Researcher: The target is the L1 transposable element RRM domain-containing protein from Sarcophilus harrisii.

Target sequence: MEKNSTDQNNTFKNSIGHIQKEVKKAIEENNSLKIRTEQIETNDSLRQQESVKQKQKNDKLEKTTNYLLTKTTDLENRSRRDNLRIIGLSENYDEKKSLDTILQEIIKENCPDVIESEGKIGIERIHRTPSERNPKIKTPRNIVAKFQNYKIKEKILQAAKKKPFKYRGATIRITQDLAASTLKERRA

Starting binder: SSEEEDEIMAEVEAALPRLQRAREQQRAEPTKEASDEVERLAQELIELLAEAERIFAENERQQ

Predicted structure:
């Protein structure tokens, strides 16, 4: 009986020892999982903070770039104030004759009163645009002329709005030289 | 001078399409690298516009 009681007590102590080892192992595993979970949560929080910062930066950048587009358009229109565009003039005419001479002839043919009042019209510069011709495009390149006198430029523009301009029988158009975005807005 | 105005406006007009293409690329693929490129090109345009305003203001004083 005493030996049987000692054997049962040793079996019971061994079972308790095994349970204690399993509980310790479970606690250690739980602590390890807790540490890894905290690291994951910290990394996710840092990722989320960086995502918010990047979105705020992108939103701010979008507003800034929209403002820059508006300012650039305003500046382009200010810089083009004294310019007119001539549309539809055949490329042939300026092979042997300067564009300045051709512009004087256009004004004389369509606005003789301006020539009578002012004589030769002051043109700061005049050129075809773009400077190199694309052989795939069959229409003539536009001509841009910068006038020395804004008021004379306006008289010619207003006359062109009232009736079609012609040069040696061919119809041409005279328009204000506006920024591309301004033209797009007016067409819409 | 009128030549200075033309030169700075040519730079402004060249910089604007580069910025707009970078914005389109950022909208299509909004990476950090795309946003950094838009910011770089926007800063270049800011500096060009500031220079243009100085040139235009200087020329107006001489008239």
């Amino acid at each position: 009986m005493e030996k049987n009681s000692t054997d049962q007590n040793n079996t019971f102590k061994n079972s308790i020892g095994h349970i204690q080892k399993e509980v310790k192992k479970a606690i250690e595993e739980n602590n390890s999982l807790k540490i890894r979970t905290e690291q994951i949560e910290t990394n996710d929080s840092l990722r989320q903070q960086e995502s918010v910062k990047q979105k705020q930066k992108n939103d701010k950048l979008e507003k800034t770039t929209n403002y820059l587009l508006t300012k650039t358009t305003d500046l382009e229109n200010r810089s083009r104030r004294d310019n007119l565009r001539i549309i539809g003039l055949s490329e042939n005419y300026d092979e042997k004759k300067s564009l300045d001479t051709i512009l004087q002839e256009i004004i004389k043919e369509n606005c003789p009163d301006v020539i009578e009042s002012e004589g030769k019209i002051g043109i700061e510069r005049i050129h075809r645009t773009p400077s190199e011709r694309n052989p795939k495009i069959k229409t003539p390149r536009n001509i841009v002329a910068k006038f020395q006198n804004y008021k004379i430029k306006e008289k010619i523009l207003q006359a062109a709005k009232k009736k079609p301009f012609k040069y040696r029988g061919a119809t041409i158009r005279i328009t204000q030289d506006l920024a591309a975005s301004t033209l797009k807005e007016r067409r819409a | 001078s009128s030549e200075e105005e033309d030169e700075i406006m040519a730079e402004v007009e060249a910089a604007l399409p580069r910025l707009q293409r970078a914005r389109e690329q950022q909208r299509a693929e909004p990476t950090k690298e795309a946003s950094d490129e838009v910011e770089r090109l926007a800063q270049e345009l800011i500096e060009l516009l500031a220079e243009a305003e100085r040139i235009f203001a200087e020329n107006e004083r001489q008239q």

Modeller: All structures and binding changes here are computed predictions, unconfirmed by measurement.

Researcher: Is p.Met9Gln predicted to make the binder less effective?

Modeller: Yes, far less. Met9, in the binder's first helix, rests against target Leu75, Glu76 and Ser79. The mutant has no reliable pose, so I can only infer that polar glutamine suits this spot poorly. Met9 stays.

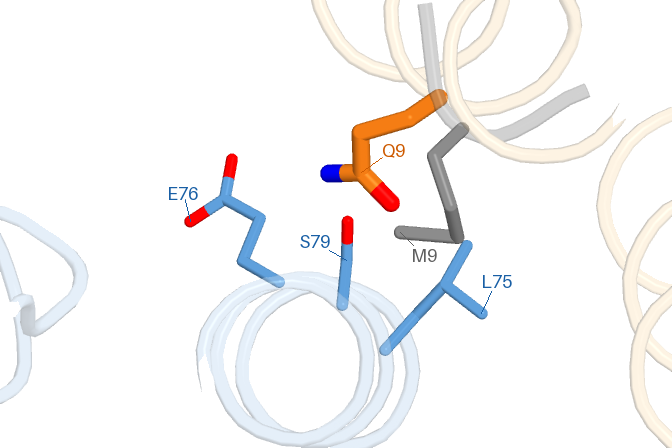
The p.Met9Gln swap beside target Leu75, Glu76 and Ser79, with the old side chain gray, the new one orange and target residues blue. Here and below, any dashes link polar atoms that lie close in one sampled model; the discussion ignores those that don't recur across predictions.

Researcher: Quick check on p.Gln26Asn: predicted gain, loss, or wash?

Modeller: Gain. Binder Gln26 only grazes target Asn58, whereas the shorter asparagine hydrogen-bonds to it, replacing a bond from binder Ser35. Its amide may simply be better placed. This becomes the working design.

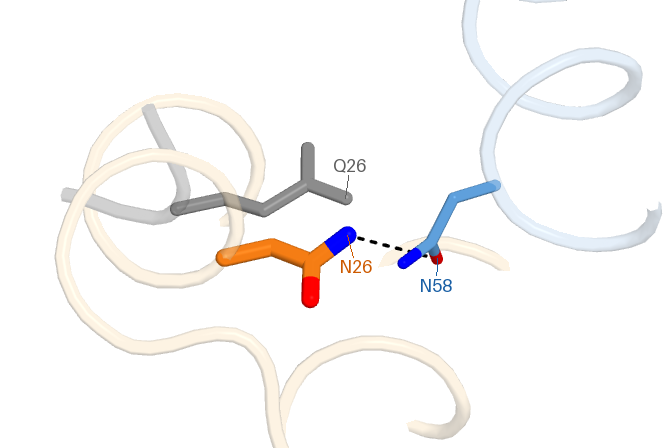
The p.Gln26Asn swap beside target Asn58.

Researcher: Suppose p.Glu53Asp were present. Would predicted binding be poorer?

Modeller: No, about as good as before. This second-helix position trades a salt bridge with target Arg78 for one with target Lys71, plausibly an even exchange. Glu53 stays.

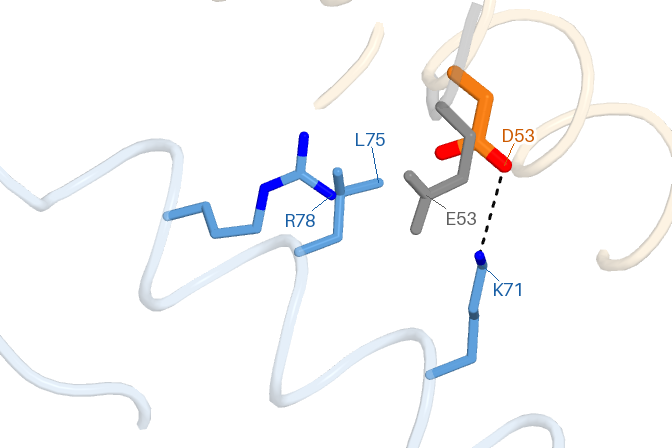
The p.Glu53Asp swap near target Lys71, Leu75 and Arg78.

Researcher: Does p.Leu16Met weaken modelled binding?

Modeller: No, it is about equal. Both side chains are hydrophobic and lie against target Leu69 and Thr72. The working design keeps leucine.

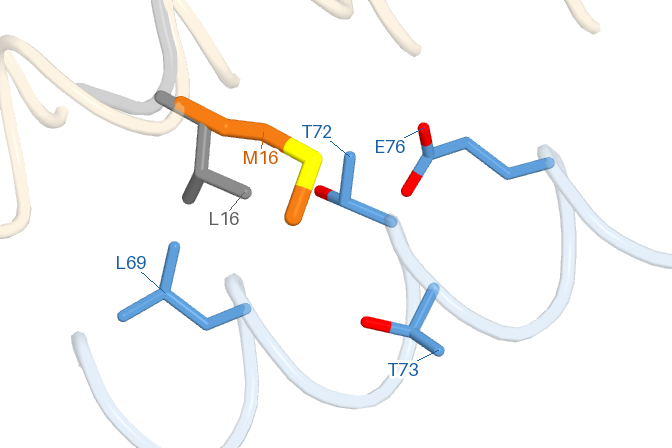
The p.Leu16Met swap near target Leu69, Thr72, Thr73 and Glu76.

Researcher: For p.Phe56His, is the forecast gain, loss, or wash?

Modeller: A large loss. Phe56, late in the binder's second helix, covers target Leu75, Arg78 and Ser79. No dependable pose emerges with histidine, whose smaller, polar ring probably covers that surface poorly. Phe56 stays.

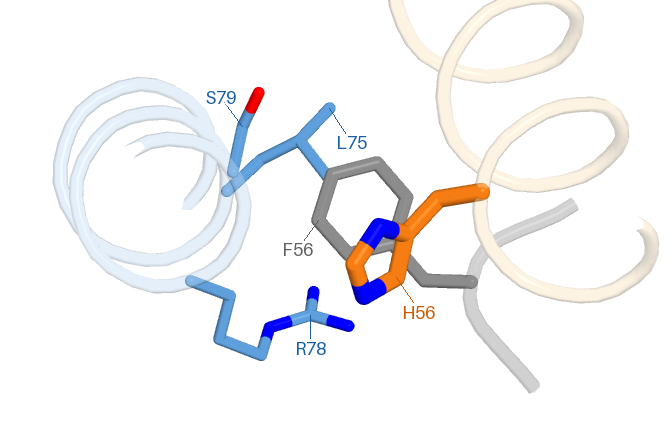
The p.Phe56His swap near target Leu75, Arg78 and Ser79.

Researcher: With p.Glu53Lys, would we expect a poorer binder?

Modeller: Yes, far poorer. The bridge to target Arg78 disappears, and lysine finds no lasting partner. Binder Phe56 and Glu60 lose Arg78 too. Repulsion from target Lys71 and Arg78 is a likely cause, and the swap is dropped.

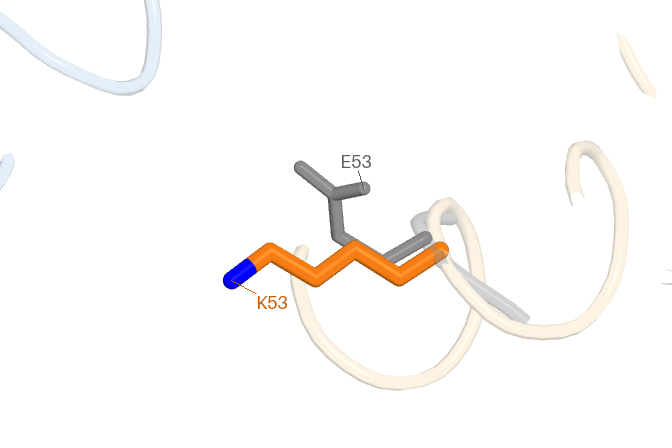
The p.Glu53Lys swap, with the old binder overlaid on the new pose and no target residue near enough to draw.

Researcher: Do p.Ser2Thr, p.Ser35Asn and p.Glu39Tyr together reduce predicted binding?

Modeller: Yes, greatly. In the working design, Ser2 hydrogen-bonds to target strand residues Glu124 and Lys146, and Ser35 to target Gln54 and Lys57. Binder Glu39 pairs with Lys57 and touches target Leu61. The mutant's placement is uncertain, and no single swap can be blamed. None is kept.

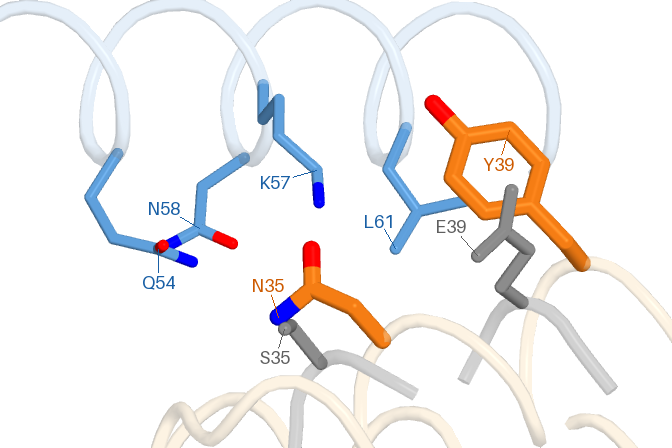
The p.Ser35Asn and p.Glu39Tyr swaps near target Gln54, Lys57, Asn58 and Leu61.

Researcher: Take p.Arg23Gln, p.Ala52Gly and p.Glu53Tyr together: computed gain, loss, or wash?

Modeller: Gain. Binder position 23 gives up its salt bridge with target Glu62, but still hydrogen-bonds to Thr65 and now to the Leu61 backbone. Binder Gly52 mostly loses alanine's contact with target Leu75. Tyr53 exchanges the Arg78 bridge for broad contact with target Lys71, Leu75 and Arg78, plus hydrogen bonds to Asp74 and the Lys71 backbone. That coverage may help, but the credit can't be divided. All three enter the working design.

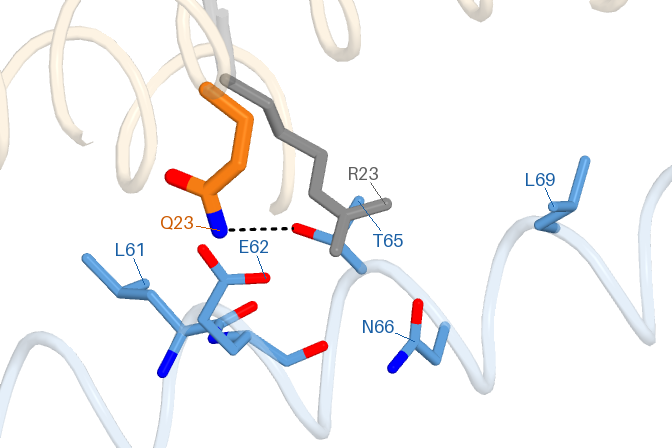
The p.Arg23Gln swap near target Leu61, Glu62, Thr65, Asn66 and Leu69.

Researcher: Suppose we add p.Leu16Tyr. Would modelled binding suffer?

Modeller: No, it is about as good. Tyrosine meets target Leu69 and Thr72 as leucine does, suggesting room for a ring without any reward. Leu16 stays.

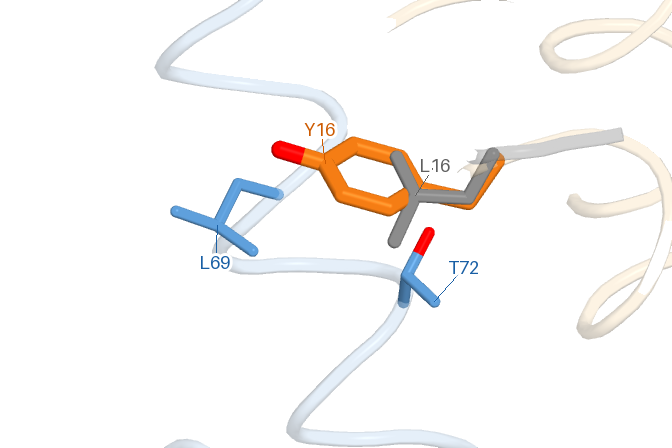
The p.Leu16Tyr swap beside target Leu69 and Thr72.

Researcher: Does p.Glu13Arg make the binder less effective in the predictions?

Modeller: No, more effective. Glu13, in the binder's first helix, bridges to target Arg80 but presses against the like-charged target Glu76. Arginine reverses this, pairing with Glu76 while sitting near Arg80. Glu76 seems the more important charge to match. Arg13 joins the working design.

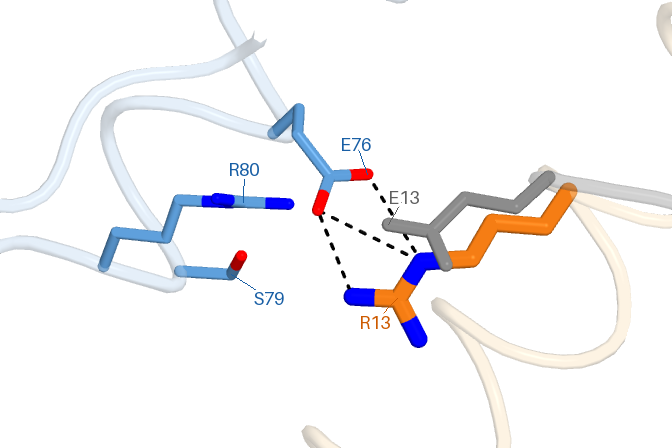
The p.Glu13Arg swap near target Glu76, Ser79 and Arg80.

Researcher: And p.Val38Thr: expected gain, loss, or wash?

Modeller: Wash. Threonine has much the same shape as valine and keeps its contact with target Leu61, while nearby hydrogen bonds rearrange. Val38 stays.

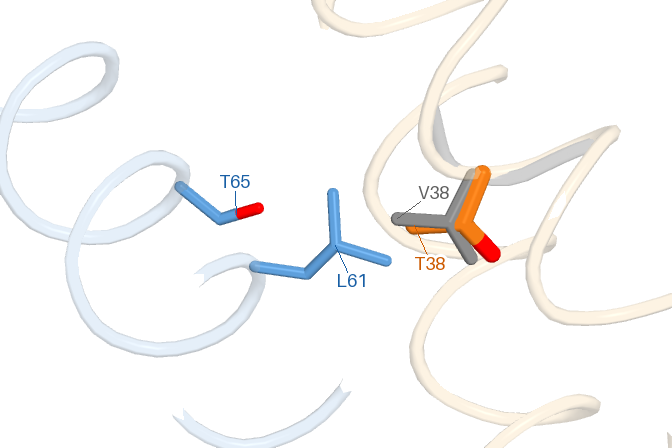
The p.Val38Thr swap near target Leu61 and Thr65.

Researcher: If p.Gln23Arg, p.Thr31Ser and p.Tyr53Asp were present, would predicted binding be poorer?

Modeller: No, about the same. Binder Arg23 regains target Glu62, and loop position 31 only brushes target Gln54 either way. Asp53 gives up the ring's contacts but bridges to target Arg78, as binder Glu60 again does. Salt bridges may offset the lost coverage, so tyrosine isn't indispensable. The working design is unchanged.

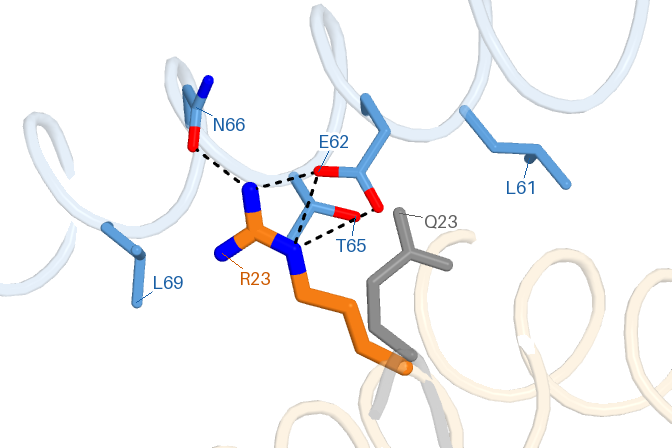
The p.Gln23Arg swap near target Leu61, Glu62, Thr65, Asn66 and Leu69.

Researcher: Is p.Leu45His expected to weaken binding?

Modeller: No, it comes out level. Histidine keeps leucine's contact with target Leu68 and adds a hydrogen bond to target Thr72. Binder Val12 and Leu16 lose touch with Thr72, perhaps cancelling the benefit. Leu45 stays.

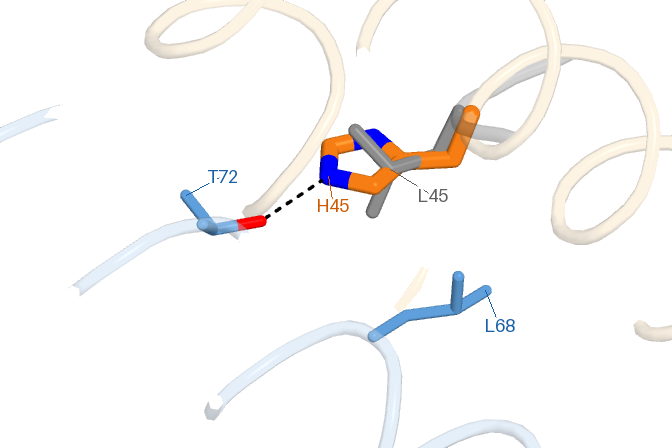
The p.Leu45His swap beside target Leu68 and Thr72.

Researcher: For p.Glu39Gln, is the prediction gain, loss, or wash?

Modeller: Wash. The neutral amide still touches target Leu61 but loses the salt bridge to target Lys57, which apparently contributes little. Glu39 stays.

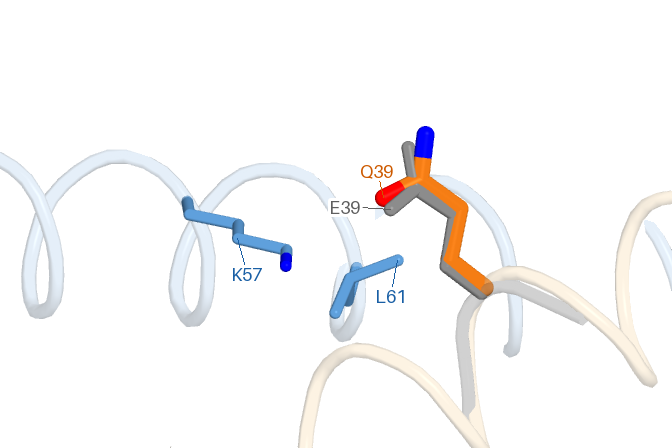
The p.Glu39Gln swap beside target Lys57 and Leu61.

Researcher: Suppose p.Met9Phe, p.Arg13Lys and p.Glu60Asp came together. Would the modelled binder be poorer?

Modeller: Yes, poorer. Phe9 keeps target Leu75 and Glu76 but loses Ser79, and Lys13 doesn't sustain arginine's bridge to Glu76. Binder position 60, previously just skimming target Arg81, now pairs with Arg78 and Arg81. The first-helix losses may outweigh that, though no swap is isolated. None is carried forward.

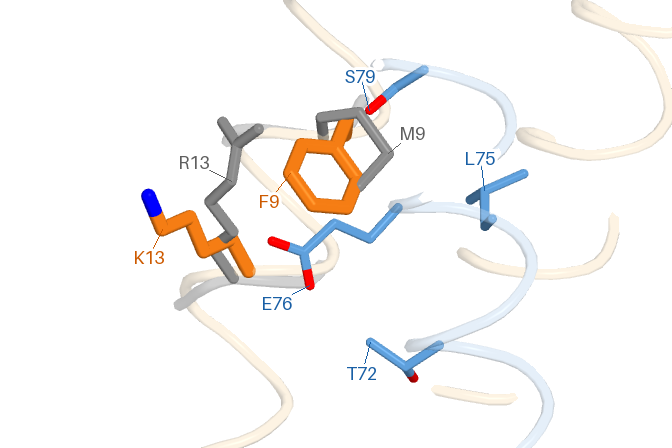
The p.Met9Phe and p.Arg13Lys swaps near target Thr72, Leu75, Glu76 and Ser79.

Researcher: Does p.Glu39Arg lower predicted binding?

Modeller: No, it is about equal. Arginine loses the bridge to target Lys57 and scarcely reaches target Leu61. As with glutamine, this suggests that charge matters little here. Glu39 stays.

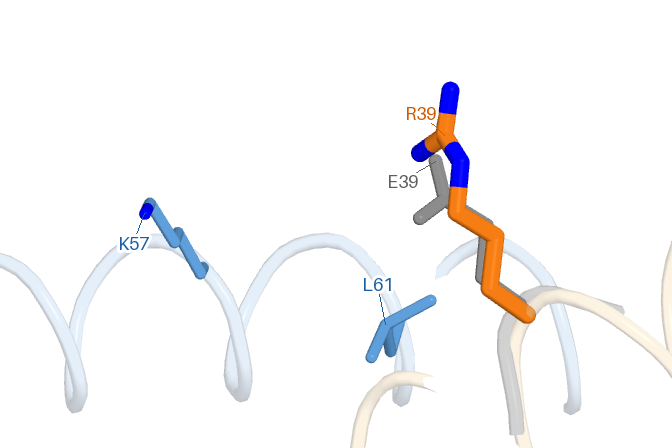
The p.Glu39Arg swap near target Lys57 and Leu61.

Researcher: What about p.Ser2Lys, p.Leu16Glu and p.Tyr53Glu: computed gain, loss, or wash?

Modeller: Loss. Lys2 trades serine's hydrogen bonds to target Glu124, Arg125 and Lys146 for a bridge to target Asp82, and brings like charge beside Lys146. Glu16 keeps leucine's contacts but puts a charge against hydrophobic target Leu69. Glu53 replaces the ring's contacts with a bridge to target Arg78. Any of these could contribute, and all are dropped.

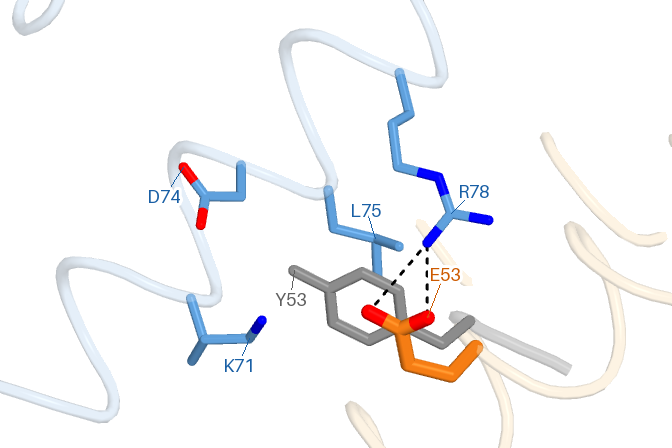
The p.Tyr53Glu swap near target Lys71, Asp74, Leu75 and Arg78.

Researcher: Which design is best overall?

Modeller: The one carrying p.Glu13Arg, p.Arg23Gln, p.Gln26Asn, p.Ala52Gly and p.Glu53Tyr. It is predicted to bind far better than the start, with a confidently modelled interface.

Final binder: SSEEEDEIMAEVRAALPRLQRAQEQNRAEPTKEASDEVERLAQELIELLAEGYRIFAENERQQ

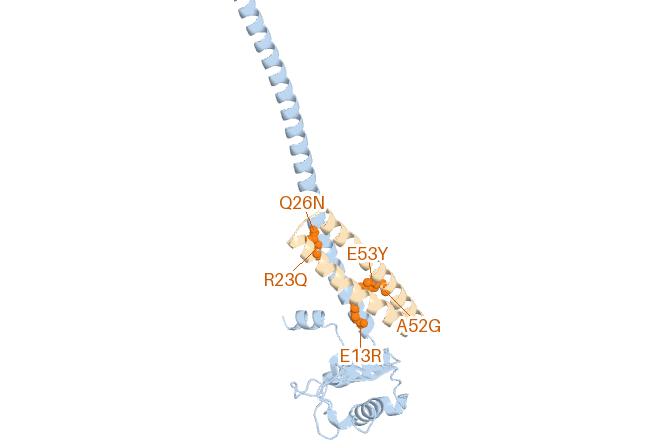
The whole final complex, with the target pale blue, the binder pale orange and side chains differing from the start as orange spheres.

Researcher: What does this target want from a binder?

Modeller: The predictions favor two helices laying nonpolar side chains along the target's helical stretch from Leu61 to Ser79. Binder Met9 and Phe56, around target Leu75 and Ser79, appear central. Binder Leu16, Val38 and Leu45 also line the interface but are more forgiving.

Among polar contacts, they favor arginine at binder position 13 facing target Glu76, and asparagine at 26 facing target Asn58. Position 53 accepts tyrosine or an acid beside target Lys71 and Arg78, while 23 accommodates glutamine or arginine, and 39 tolerates either charge. Binder Ser2, Glu5 and Asp6 engage the target's strands, though their individual worth is untested.

The predictions argue against polar replacements like glutamine at 9 or histidine at 56, and against lysine at 53.